Biochemist: The target is a bacterial C4-type zinc ribbon domain-containing protein.

Target sequence: MIQPQTELLVALNHLELMIHEATDEAPKLKAMGFKIDGLEQLQKAQADLEKQLEPAILKQYHRLRQRNGRPVVPVINGNCCGCYIKIPTAQASDAQKNQTLATCGNCGRFLYWPSE

Starting minibinder: QSIRLKIFKDSPNFKYDEDDDDDELVEVLLKAVKKHKKEIKKYNIGIREALFVVVFVILMKNGGASLSKVSRITKKVLKKLQ

Here is the predicted structure of the unmutated complex.
């Protein structure tokens, strides 16, 4: 089970990728005569999702997004997939219990542990 | 990287029925995911996260999205994909 703020961060990261992809496709789709109503729905969902994030967490997310790209990364085999340092075992245990929002001590990225 | 958009675009304009439409949405999403099976195989890591955001957007369009409902629907789709 993932901590609720962590789930929102992961969803926000994916939603931004969807919006970016839809924005890149929009000129081509309009040139073919298609209307893209979904972009407005994605942007409204982004706004609502950001309202559900704590302001300090959202601010950190945007800072990381602008600086490094990939503000939210998985931990795989104990390593941060953003900077590849090993995450302390005690931190992994607390985060997996869904008790705290986890960040990498080296790069500051938000961490999540993928579900099986 | 457009698989999230393809799943979203293949989901019909789902009309929200607050009482019992989880199963209908699950089946629609399952069909959409299966339609893009080859691309999903290529990007298998992260499909849970992609489904989560697609479900979130669909429920927001239809009156609101709770994390528990988004998670429940996502889990049901993933379970049927196994």

All structures and effects here are computed predictions, and real binding may differ.

What does the binder mutation S71R do in the first round?

Structural biologist: S71, in helix 4, hydrogen-bonds to target E7. Arginine is predicted to improve binding. It forms a salt bridge with E7, so charge pairing probably helps. This design becomes the template for subsequent mutations.

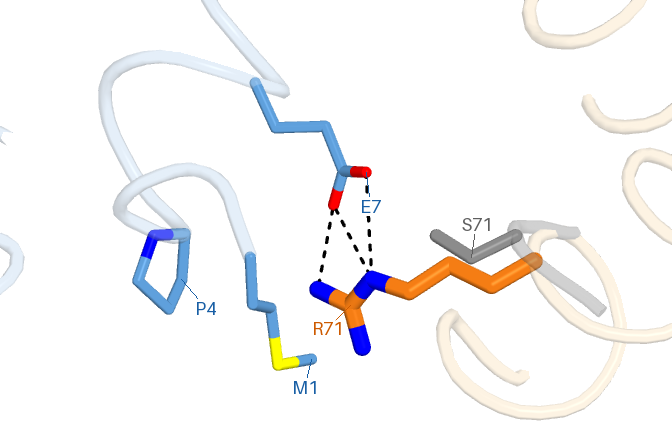
S71R near target P4 and E7, with the old side chain gray, the new one orange and target residues blue. These views use one predicted model apiece and draw its polar contacts as dashes; only those that persist from model to model count as bonds in the text.

Biochemist: What about R71Q at the same position?

Structural biologist: Giving up the arginine paired with target E7 is predicted to impair binding. Glutamine hydrogen-bonds to E7, as serine does, which suggests that the positive charge matters. R71 stays.

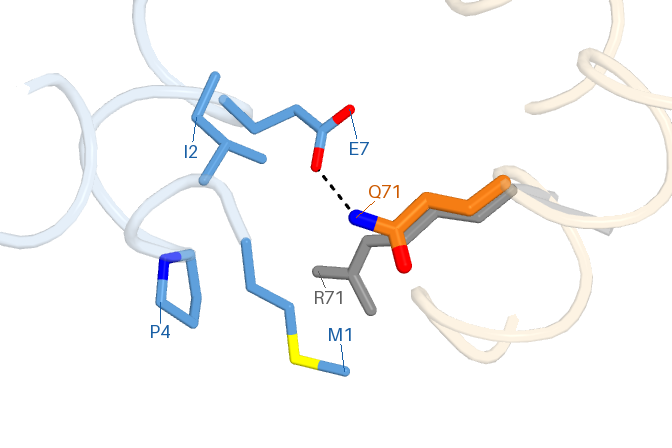
R71Q near target I2 and E7.

Biochemist: And F52L with M60Y, both in helix 3?

Structural biologist: F52 rests against target E7 and A11, and M60 against target A45 and D48. The pair underperforms badly in silico. The binder cannot be placed reliably, so contacts offer no explanation, and this round cannot separate the mutations.

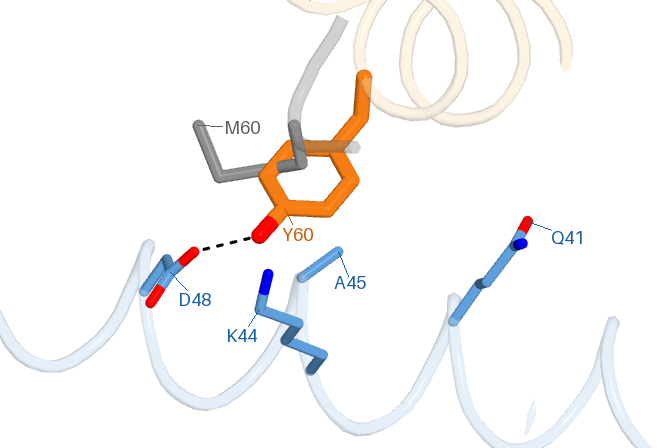
M60Y near target A45 and D48.

Biochemist: How does L67W fare?

Structural biologist: L67, in helix 4, touches target L8. The mutation is predicted to be neutral and is not kept. Tryptophan also reaches target L49 and hydrogen-bonds to Q52, but contacts with target Q41 are lost elsewhere, perhaps offsetting the gain.

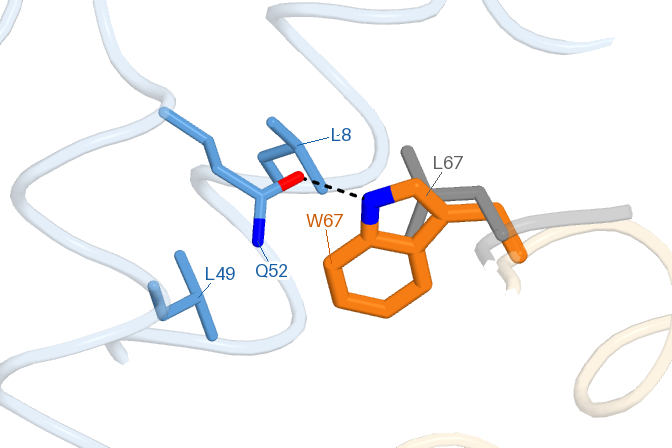
L67W with target L8, L49 and Q52.

Biochemist: What happens with K61I?

Structural biologist: K61, in helix 3, lies against target Q41. Predicted binding is essentially unchanged, so lysine stays. Isoleucine also touches Q41, although binder F8 and V57 no longer do. The charge seems dispensable here.

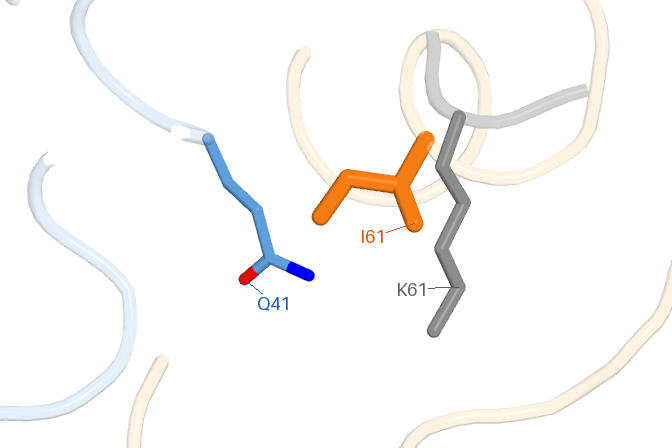
K61I beside target Q41.

Biochemist: Suppose two charges are reversed, with K9D and E49R?

Structural biologist: K9, in helix 1, forms a salt bridge with target E25, while E49, in helix 3, touches target V10. The combination is predicted to destabilize the complex severely, and no dependable arrangement emerges. Aspartate might repel E25, but its effect is not isolated.

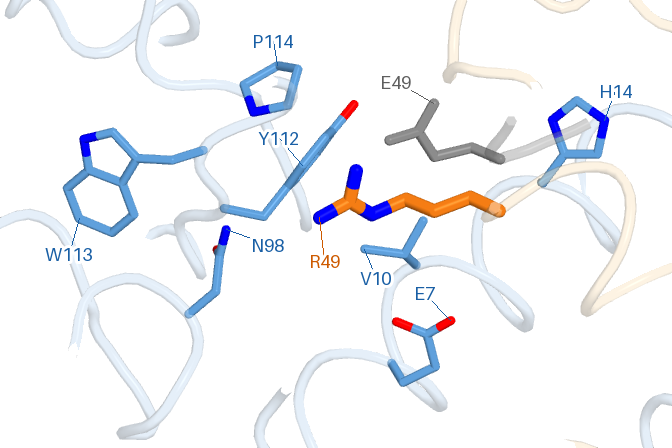
E49R near target V10, H14 and Y112.

Biochemist: What does F52M do alone?

Structural biologist: It removes the ring lying against target E7 and A11, and is predicted to be strongly deleterious. The binder's placement becomes uncertain. Together with the round containing F52L, this hints that the site needs a flat aromatic surface, beyond simple hydrophobicity.

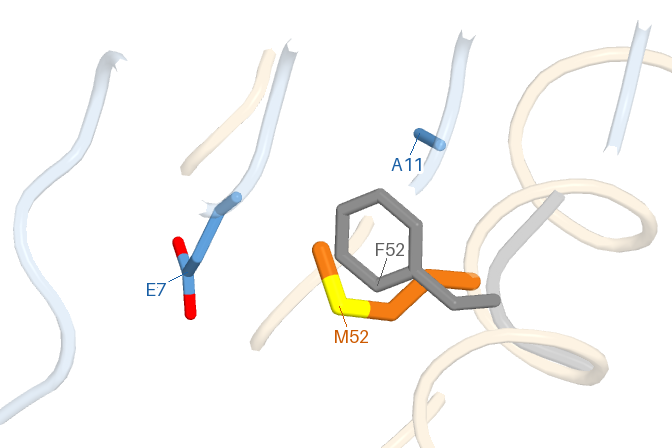
F52M beside target E7 and A11.

Biochemist: And R48M?

Structural biologist: R48, in helix 3, only grazes target S115. Methionine underperforms in silico. It makes fuller contact with S115, while binder V57 loses its hold on target Q41. That loss or the missing charge might contribute, but the local contacts don't explain the result.

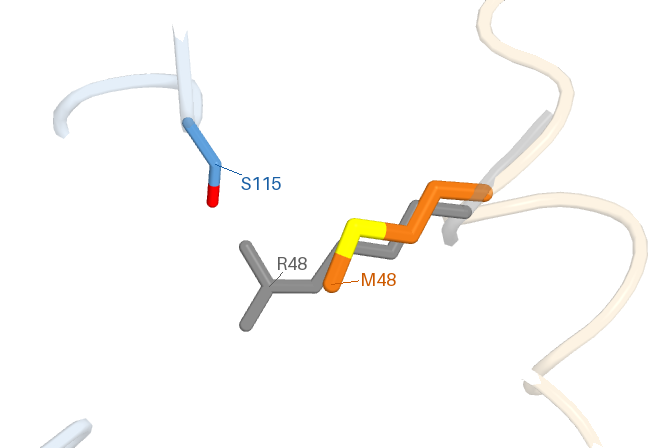
R48M beside target S115.

Biochemist: How about E49K by itself?

Structural biologist: Replacing the glutamate next to target V10 is predicted to impair binding, and there is no trustworthy structure to inspect. Both designs with a positive residue here fall behind, so this site may disfavor that charge. The template still carries only S71R.

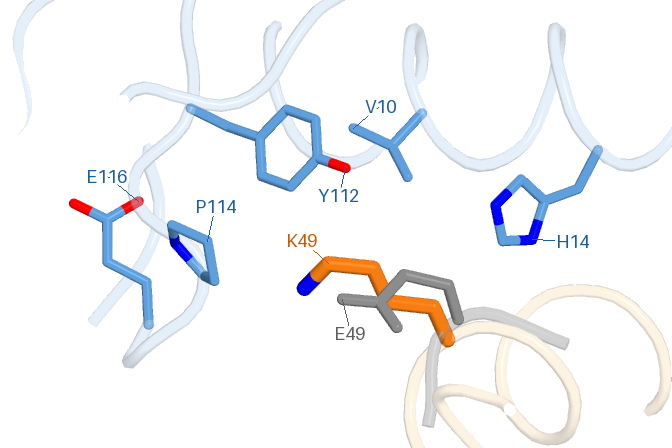
E49K near target V10, H14 and Y112.

Biochemist: What comes of M60S?

Structural biologist: M60 sits against target A45 and D48. Serine is predicted to stabilize the complex and joins the template. It keeps the A45 contact and hydrogen-bonds to D48, while binder F56 and the A65 backbone gain contacts with target Q52. A small polar residue plausibly suits this acidic neighbor and lets nearby groups settle closer.

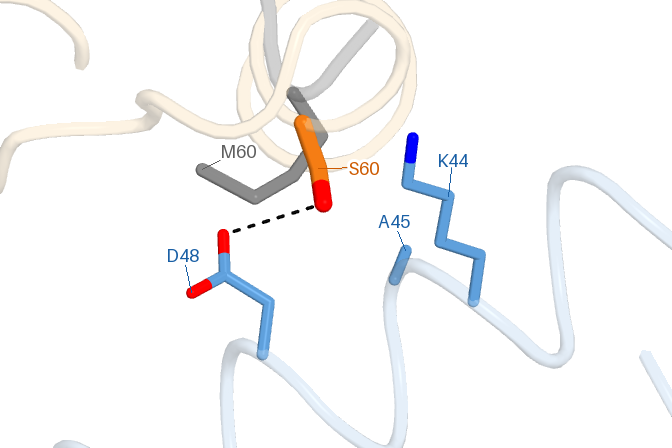
M60S with target K44, A45 and D48.

Biochemist: What about R4Y together with R71D?

Structural biologist: R4, in helix 1, hydrogen-bonds to target H14 and touches L17 and M18. R71 pairs with target E7 and also contacts M1 and the I2 backbone. This design underperforms the template by a wide margin in silico. Tyrosine retains the H14 and M18 contacts, whereas aspartate puts a negative charge beside E7. Repulsion fits the earlier rounds at position 71, though R4Y may share the blame.

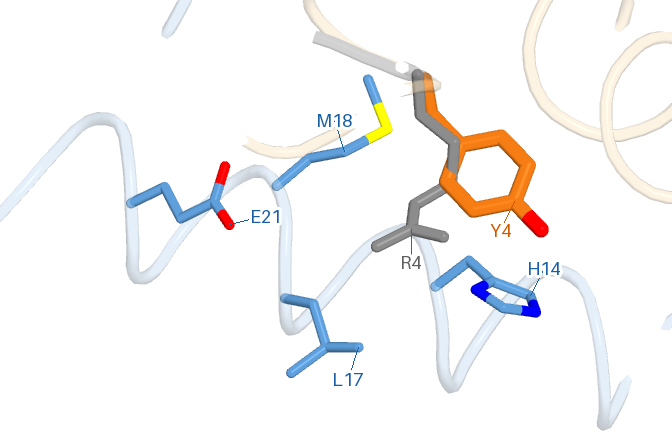
R4Y with target H14, L17 and M18.

Biochemist: And V57F?

Structural biologist: V57, in helix 3, nestles against target Q41, L42 and A45, with a backbone hydrogen bond to Q41. Phenylalanine is predicted to impair binding greatly. It touches the same residues, but the hydrogen bond disappears and binder F8 loses contact with target Q41 and L42. The ring probably crowds the interface.

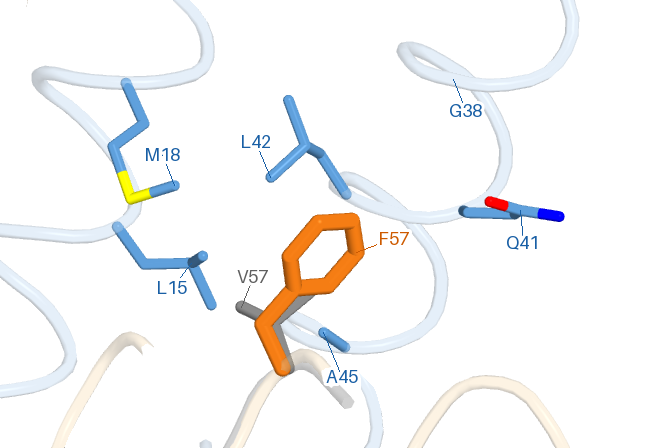
V57F among target Q41, L42 and A45.

Biochemist: How does F56K compare with the template?

Structural biologist: F56, in helix 3, covers target A45, D48, L49 and Q52. Lysine is predicted to be deleterious, so F56 stays. A new salt bridge to D48 and a hydrogen bond to Q52 apparently cannot replace the ring's broad packing.

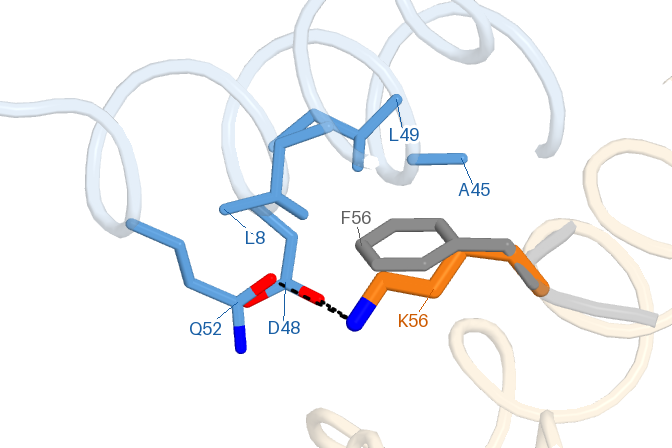
F56K with target A45, D48, L49 and Q52.

Biochemist: What do L5Y and P12F do together?

Structural biologist: L5, in helix 1, touches target E21, and the loop residue P12 has no consistent partner. The pair outperforms the template in silico, and both are kept. Y5 spreads over target E21, A22 and E25, hydrogen-bonding to E25, while F12 reaches target D37, G38 and Q41. Either ring, or both, may help by extending the interface.

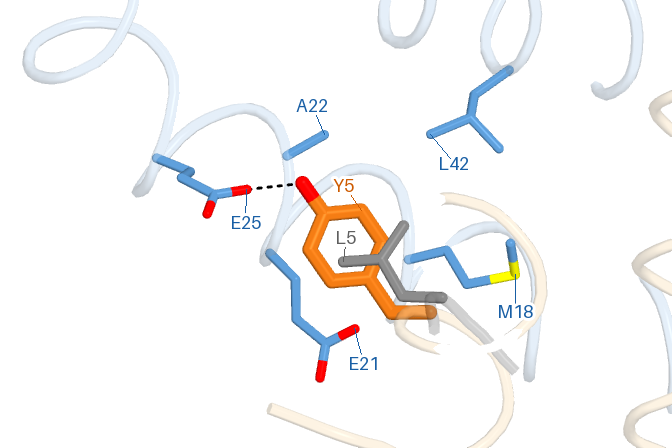
L5Y with target E21, A22 and E25.

Biochemist: And V53T with V57A?

Structural biologist: V53, in helix 3, contacts target A11, H14, L15 and M18, and V57 contacts target Q41, L42 and A45. Together the mutations are predicted to be beneficial, and they enter the template. Threonine loses M18 but adds a hydrogen bond to H14, while alanine keeps only the backbone bond to Q41. The gain could reflect the new polar bond, reduced crowding or both.

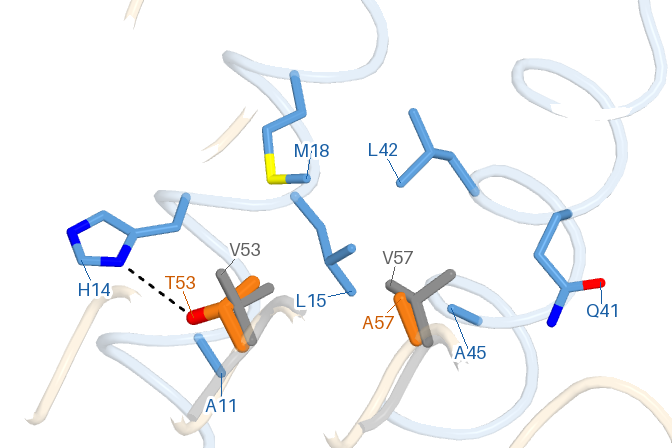
V53T and V57A near target H14, L15, Q41 and L42.

Biochemist: What about F12Y with L67I?

Structural biologist: F12 now rests on target D37 and G38, while L67 merely brushes target P4, E7, L8 and Q52. The pair is predicted to be neutral and is not adopted. Tyrosine hydrogen-bonds to D37 and reaches target Q41, and isoleucine meets L8. The contacts don't reveal why these additions bring no gain.

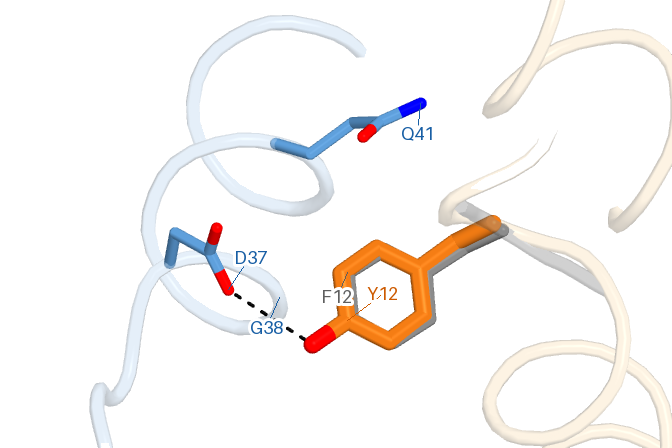
F12Y with target D37, G38 and Q41.

Biochemist: Which design comes out best overall?

Structural biologist: The one carrying L5Y, P12F, V53T, V57A, M60S and S71R. It far outperforms the starting binder in silico, and its interface is predicted with confidence.

Final sequence: QSIRYKIFKDSFNFKYDEDDDDDELVEVLLKAVKKHKKEIKKYNIGIREALFTVVFAILSKNGGASLSKVRRITKKVLKKLQ

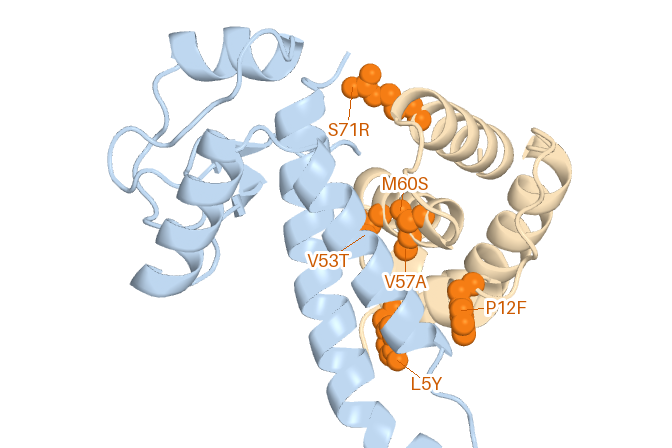
The final complex, with the target pale blue, the binder pale orange and the mutated side chains as orange spheres.

Biochemist: So what does this target want from a binder?

Structural biologist: The predictions favor aromatic packing surrounded by partners for the target's acidic residues. Binder F52 covers target E7 and A11, and binder F56 covers target A45 and L49. Binder F8 lies on target M18 and L42, though no mutation tests it.

Around those rings, the favored design has a positive residue at 71 for target E7 and a small hydrogen-bonding one at 60 for target D48. It retains K9 opposite target E25, along with E49 and R48, which in the final complex also pairs with target E7. Aromatics at binder positions 5 and 12 are supported only as a pair, as are threonine at 53, facing target H14, and alanine at 57.

The predictions argue against losing the rings at 52 or 56, adding bulk at 57, putting a positive charge at 49, or giving up the arginines at 48 and 71.